Designing a nanobody against a SUKH-3 immunity protein

The SUKH-3 immunity protein, from a Pseudonocardiaceae toxin-antitoxin system, presents a surface where nonpolar side chains lie among charged ones. A binder has to cover the greasy groups while leaving the charges paired or in water. All structures and effects on binding described here are computational predictions, and none has been measured experimentally.

The target sequence is MSTEAIALDRLAVLREAGWQFLPVIDEGGELTELRGVRAWPTGHADALLVRDATDAAGLRCDANGGVVWQREGGLPEVIDGLLTLPPPDAPGAPRLVRGRAPNGLWVP

The starting nanobody is EVQLVESGGGLVQPGGSLRLSCAASGFTFILIYLSWVRQAPGKGLEWVATISVPLGTTDYVDSVKGRFTISRDNAKKSLYLQMNSLRAEDTAVYYCAKSKSRYGPYDSRGQGTLVTVSS

Computed backbone of the complex, before any changes:
């Protein structure tokens, strides 16, 4: 399976896990990014930004916009990181705030 | 190098079916639109159908809605067009094309595959 095929399969797994996706189209009508989000009852949000198969970023933020987990890199690795995160209120879930969500990672 | 290679064209009677295939290589199979466009004899190019990658959102020209289905296989990097209830006006050379915008401009297309619908 090619790297792209693995990434596309992983995106389908995220959809089944409750992620919602929005394509980003620029003023010229070109598809430039894919953004995904999953909200949790605790107020946490998980987010994915995809610019390319090799240029992706994922994060989890708490209800106050603090980033408790993040990963950047190739799309399959970022998605695998997101898929291995426990629910935010589960044992082992990351809790230490490391910073604030960057504006472009789509956490309000 | 980008390559798009169409296959599956042929001669078919009205009301018949054909399935076109397009093998794609040489580009990242993500954040793109893949389309079928066709050119009837003596006519310009006509957009037929589009599918987005990765979300799989489809769109069709009105004249083929309900008869044609566009699909893709991500593992094979392939695009398909299932054509049912074919009519004489569907006779054309069919091209597979890619773009960053839903309806073009197309930055690549293949050499085409001929579909002839005739008694």

Residues are numbered sequentially along each chain, not by an antibody scheme. Every edit falls in one of the nanobody's binding loops, CDR1, CDR2 or CDR3, and each step is compared with the working design, the best one so far. The starting nanobody has no reliable placement on the target, so it has no contacts to interpret.

The first step changes isoleucine 30 to serine in CDR1, and the calculation disfavors it. A branched hydrocarbon gives way to a small hydroxyl group. Lost nonpolar surface is a possible cause, but neither version sits securely enough to show it.

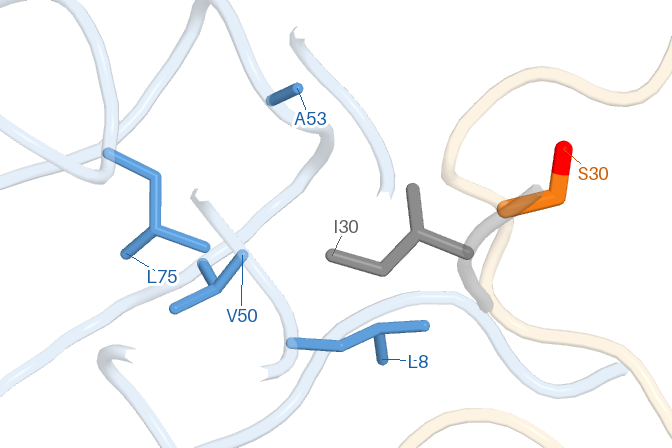
Binder isoleucine 30 to serine, with the old side chain gray, the new one orange, and target Leu8, Val50, Ala53 and Leu75 blue. Dashes in these pictures mark polar contacts in a single prediction; the text goes by what most predictions agree on, which may be fewer bonds.

Phenylalanine 29 to serine, leucine 55 to tryptophan and lysine 100 to leucine, one edit in each loop, are disfavored together. CDR1 loses a ring, CDR2 gains a bulky one and CDR3 loses a charge. The complex stays uncertain, and the effects cannot be separated.

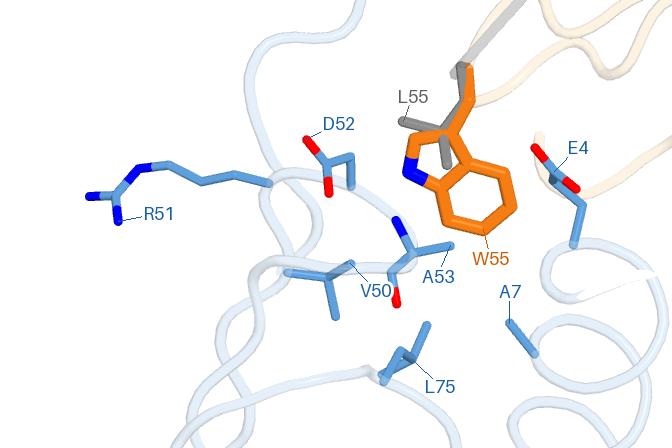
Binder leucine 55 to tryptophan, with the old binder laid onto the new pose near target Glu4, Ala7, Arg51 and Asp52.

The next step combines leucine 31 to proline and isoleucine 32 to leucine in CDR1 with leucine 55 to asparagine in CDR2, and is disfavored. Proline restricts the backbone and asparagine makes a greasy position polar. Either could matter, though no dependable contacts are available to decide.

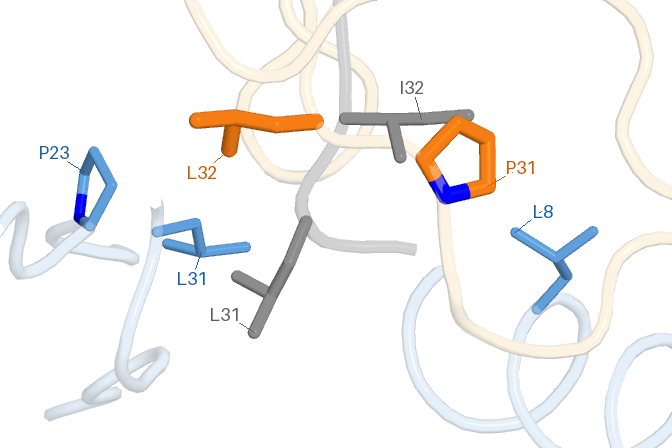
Binder leucine 31 to proline and isoleucine 32 to leucine, with the old binder laid onto the new pose near target Leu8, Pro23 and Leu31.

With phenylalanine 29 to serine, isoleucine 32 to aspartate and arginine 102 to proline, the calculation again disfavors the variant. CDR1 becomes more polar and CDR3 exchanges a positive charge for a rigid ring, while the nanobody's position remains unresolved.

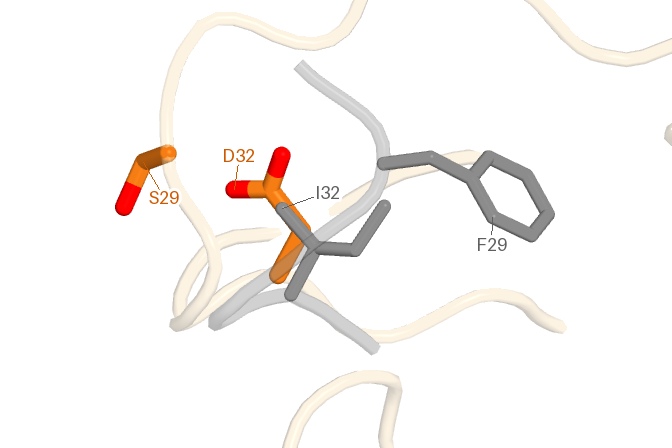
Binder phenylalanine 29 to serine and isoleucine 32 to aspartate, with the old binder laid onto the new pose.

Valine 53 to methionine in CDR2 leaves the prediction essentially unchanged. A longer, more flexible nonpolar side chain here does not settle the complex, and valine stays.

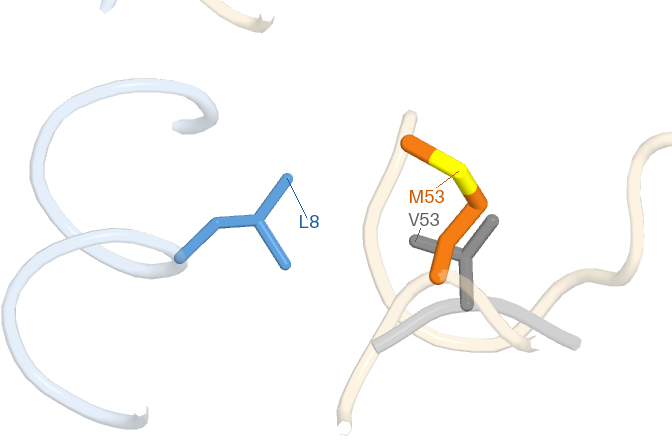
Binder valine 53 to methionine, beside target Leu8.

Made alone, phenylalanine 29 to serine is disfavored. This isolates a cost of replacing the ring in the starting sequence, although without a trustworthy placement its cause is unknown.

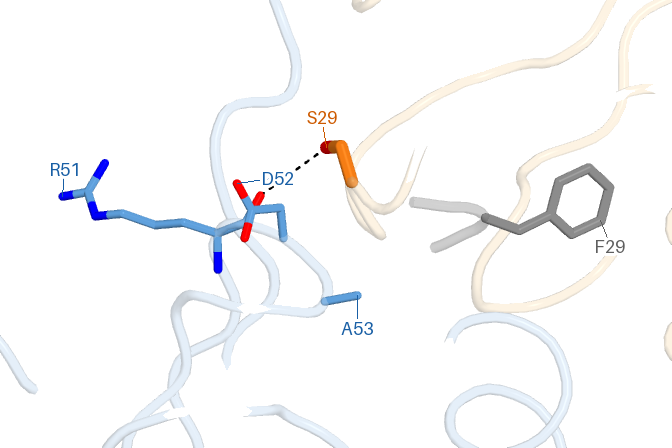
Binder phenylalanine 29 to serine, with the old binder laid onto the new pose near target Arg51, Asp52 and Ala53.

Phenylalanine 29 to histidine, proline 54 to methionine and lysine 100 to tryptophan form a set that the calculation disfavors. It puts a more polar ring in CDR1, frees the CDR2 backbone and adds bulk to CDR3. No credible interface emerges to explain the result.

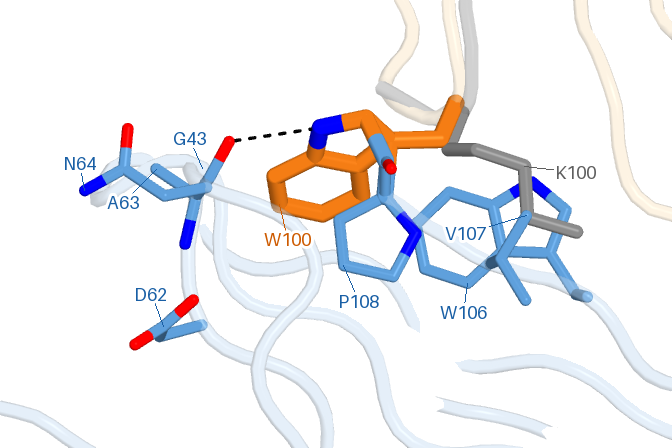
Binder lysine 100 to tryptophan, with the old binder laid onto the new pose near target Asp62, Asn64, Trp106 and Pro108.

Threonine 28 to isoleucine and isoleucine 32 to tryptophan in CDR1, with serine 101 to glycine in CDR3, are also disfavored. Extra hydrophobic bulk and a looser backbone leave the docking uncertain, and the starting sequence is still the working design.

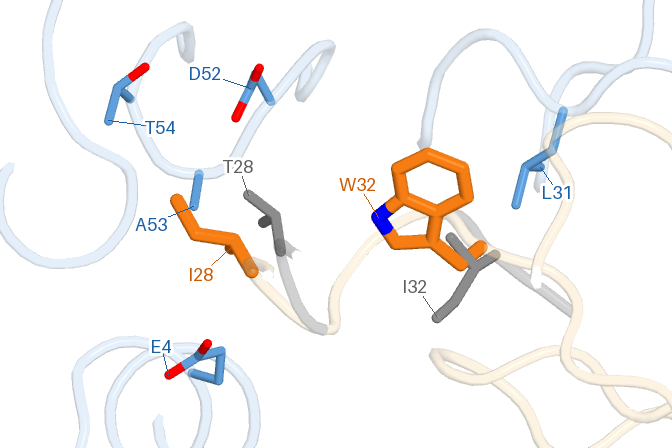
Binder threonine 28 to isoleucine and isoleucine 32 to tryptophan, with target Glu4, Leu31, Asp52, Ala53 and Thr54.

Serine 52 to methionine in CDR2 is strongly favored by the calculation. The nanobody now takes a well-defined position, with its Met52 resting against target Pro23, on a strand, and target Leu31, in a loop. Both are nonpolar, and methionine's long, flexible side chain plausibly covers a patch that serine is too short and polar to fill. The edit comes alone, so the gain belongs to it, and it enters the working design.

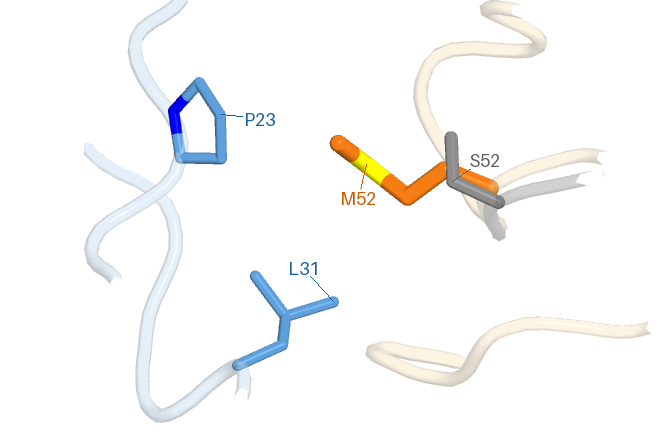
Binder serine 52 to methionine, with target Pro23 and Leu31.

On this background, phenylalanine 29 to serine is strongly disfavored. The binder's Phe29 lies against Glu4 on a target helix, and with serine the complex loses its defined arrangement. At this stage the ring appears to support the interface, either through that contact or by shaping CDR1.

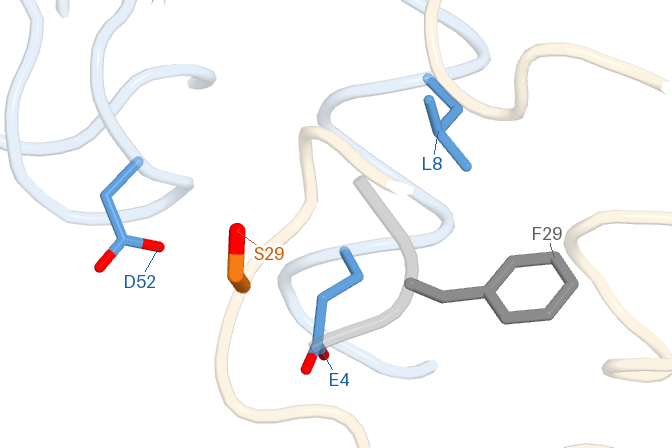
Binder phenylalanine 29 to serine, laid onto the earlier design's pose beside target Glu4, Leu8 and Asp52.

The following step makes threonine 28 to tyrosine, isoleucine 32 to methionine and serine 101 to asparagine, and the calculation favors it. In CDR1, Tyr28 only grazes target Glu4, where threonine sat closely, and Met32 meets target Leu31 as lightly as isoleucine did. In CDR3, Ser101 hydrogen-bonds to the backbone of target Gly29, whereas Asn101 bonds to the backbones of target Gly28 and Gly29 and rests against Gly29 and Glu30. Glycine leaves its backbone accessible, which suits an amide able to donate and accept hydrogen bonds. Elsewhere, binder Leu31 gains contact with target Thr32, and binder Pro54 with target Leu31. Asparagine is a plausible contributor, but this step does not isolate it. All three edits are carried forward.

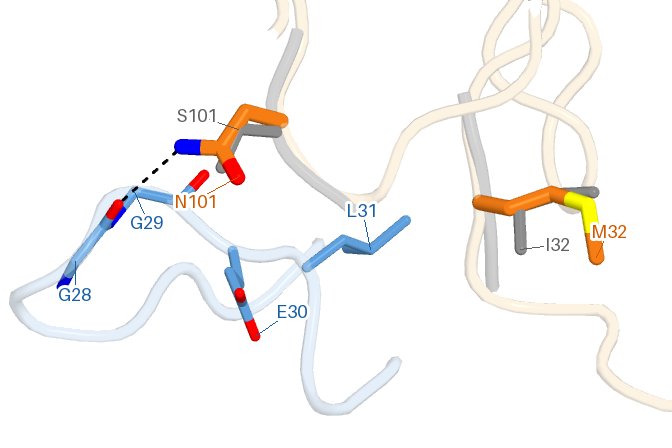
Binder serine 101 to asparagine and isoleucine 32 to methionine, with target Gly28, Gly29, Glu30 and Leu31.

Tyrosine 28 to arginine, phenylalanine 29 to serine and glycine 56 to leucine are favored as a group and join the working design. Binder Arg28 keeps the faint contact with target Glu4 and adds one with Asp52, so its positive charge may suit this acidic edge. Binder Ser29 brushes target Asp52, and Leu56 in CDR2 just reaches target Arg15, where glycine had no consistent partner. Binder Met52 also firms up against target Leu31.

These mostly light contacts do not fully explain the gain. Serine 29 is disfavored alone in earlier backgrounds, but going into this step Phe29 only skims target Glu4. The ring may have become dispensable, or the other edits may outweigh its loss.

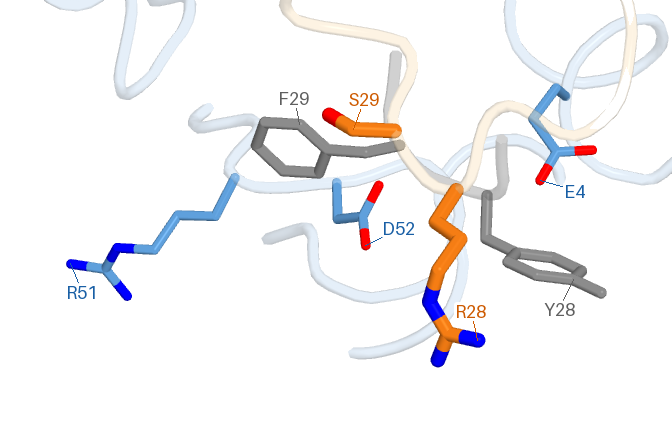
Binder tyrosine 28 to arginine and phenylalanine 29 to serine, with target Glu4, Arg51 and Asp52.

Serine 29 to lysine, methionine 52 to leucine and lysine 100 to glutamate are strongly disfavored, and the placement becomes unreliable. Beforehand, binder Ser29 is peripheral, Met52 covers target Pro23 and Leu31, and binder Lys100 lies along target Glu30 while its backbone hydrogen-bonds to that of target Leu31. Branched leucine may fit the methionine's patch poorly, and glutamate would put like charges side by side. Neither explanation is tested separately.

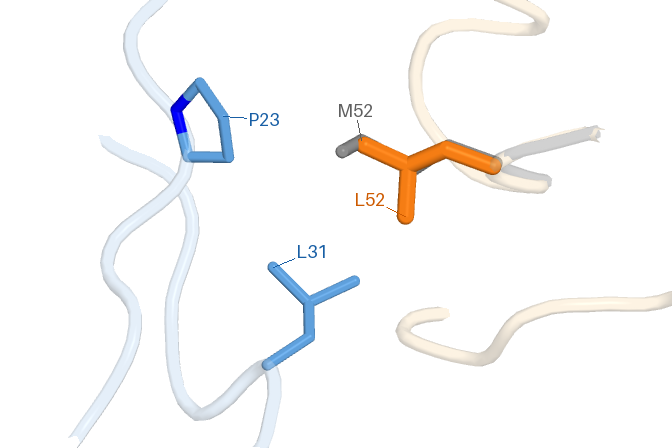
Binder methionine 52 to leucine, laid onto the earlier design's pose beside target Pro23 and Leu31.

For arginine 28 to threonine, methionine 32 to alanine and arginine 102 to tyrosine, the calculation disfavors the change. Binder Thr28 keeps a slight contact with target Asp52 but loses Glu4. Binder positions 32 and 102 still graze target Leu31 and Gly29, respectively. The contacts change too little to give a clear reason, although removing two positive charges near an acidic surface could contribute.

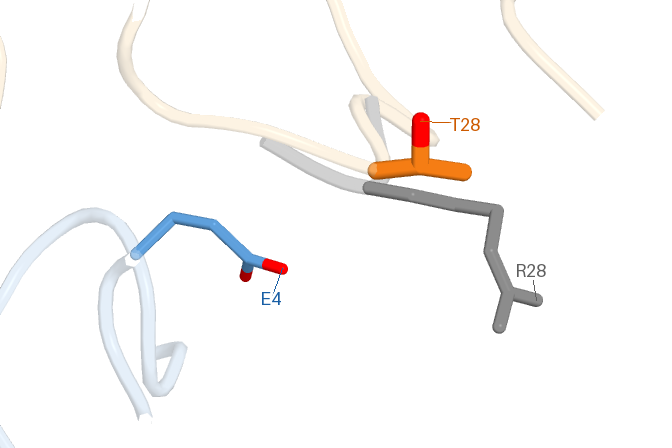
Binder arginine 28 to threonine, beside target Glu4.

Arginine 102 to glutamate, alone in CDR3, is neither favored nor disfavored, and arginine stays. Both side chains make only glancing contact with target Gly29. Tolerance of a full charge reversal suggests that charge at 102 matters little, and is unlikely to explain the previous step.

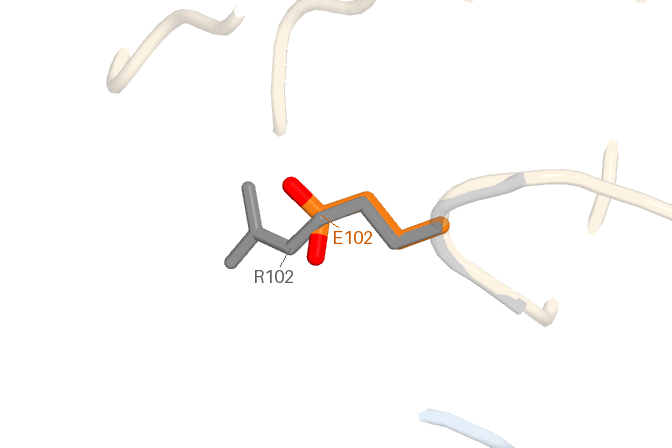
Binder arginine 102 to glutamate.

Phenylalanine 27 to tyrosine, leucine 31 to valine and leucine 55 to tyrosine give a variant that is strongly disfavored. Either ring at binder position 27 just meets target Glu4. Binder Leu31 spans target Leu31, Thr32, Glu33 and Arg51, but the shorter valine keeps only Leu31 and Glu33. In CDR2, Leu55 nestles against target Phe21 and Leu34, while tyrosine keeps Phe21 and trades Leu34 for Arg15. New contacts appear from binder Ile30 to target Asp52 and binder Pro54 to target Leu34, along with a salt bridge from binder Lys77 to target Glu4. They do not rescue the variant, perhaps because the fit of the leucines matters more.

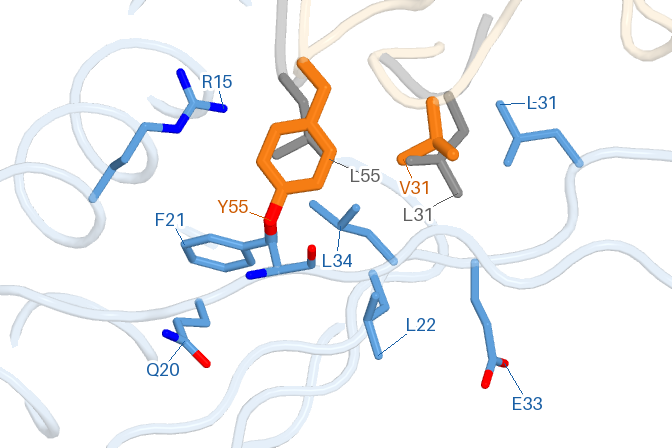
Binder leucine 31 to valine and leucine 55 to tyrosine, with target Arg15, Phe21, Leu31, Glu33 and Leu34.

The single edit asparagine 101 to serine is strongly disfavored by the calculation. With the amide that bonds to target Gly28 and Gly29 gone, the nanobody no longer has a dependable position. Serine supports a defined complex in an earlier background, but here its shorter reach seems insufficient. This reversal isolates the predicted value of Asn101.

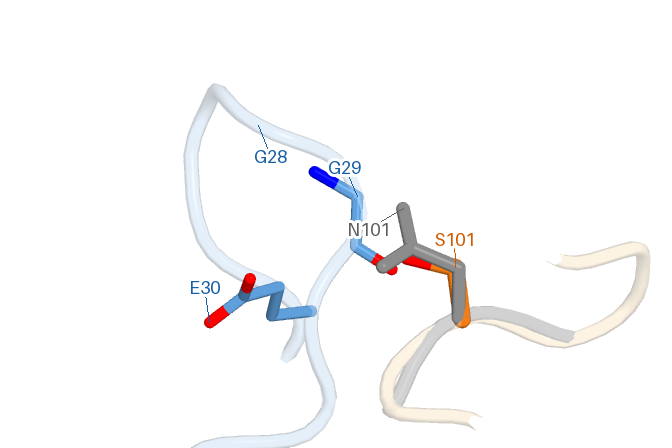
Binder asparagine 101 to serine, laid onto the earlier design's pose beside target Gly28, Gly29 and Glu30.

Isoleucine 30 to asparagine, leucine 31 to tyrosine and proline 54 to alanine are strongly disfavored, leaving the complex unresolved. In the working design, Ile30 sits against target Glu4, Leu8 and Ala53, next to the broad contact made by binder Leu31. Binder Pro54 rests on target Leu31, and its backbone hydrogen-bonds to target Arg15. Polarity at 30, bulk at 31 or a looser backbone at 54 could each disturb this arrangement.

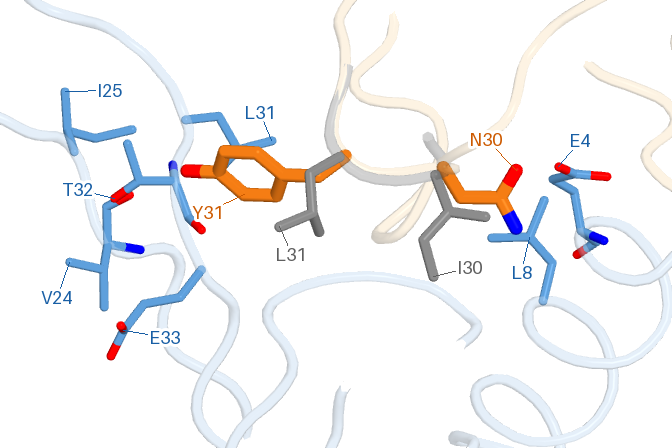
Binder leucine 31 to tyrosine and isoleucine 30 to asparagine, laid onto the earlier design's pose near target Glu4, Leu8, Leu31, Thr32 and Glu33.

The best design overall comes from the twelfth step and differs from the start by Arg28, Ser29, Met32, Met52, Leu56 and Asn101. The calculation strongly favors it over the starting nanobody and models its interface with confidence.

Its sequence is EVQLVESGGGLVQPGGSLRLSCAASGFRSILMYLSWVRQAPGKGLEWVATIMVPLLTTDYVDSVKGRFTISRDNAKKSLYLQMNSLRAEDTAVYYCAKSKNRYGPYDSRGQGTLVTVSS

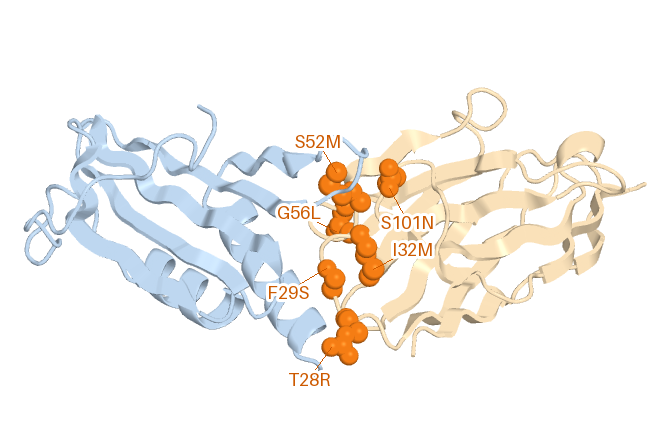
The final complex, with the target pale blue, the binder pale orange and the side chains that differ from the start as orange spheres.

The predictions favor a binder that covers the target's nonpolar patches and hydrogen-bonds to its glycine-containing loop. The firmest evidence is for a long, flexible, nonpolar methionine at binder position 52, against target Pro23 and Leu31, and an asparagine amide at 101, facing the backbone of target Gly28 and Gly29.

Grouped edits suggest keeping the binder's aliphatic Ile30 by target Leu8, its Leu31 across target residues 31 to 33, and its Leu55 on target Phe21 and Leu34. They likewise support the binder's rigid Pro54 near target Arg15 and positive Lys100 beside target Glu30. Binder Tyr33 on target Leu31, and binder Val53 and framework Asn74 on target Leu8, complete the modeled interface, though none is varied once the complex is defined.

Binder position 102 tolerates charge reversal, arginine at 28 may suit the acidic edge, and the choice at 29 needs checking in each background. The predictions argue against serine at 52 or 101 and, less certainly, against an acid at 100, a polar residue at 30, or resizing the leucines at 31 and 55.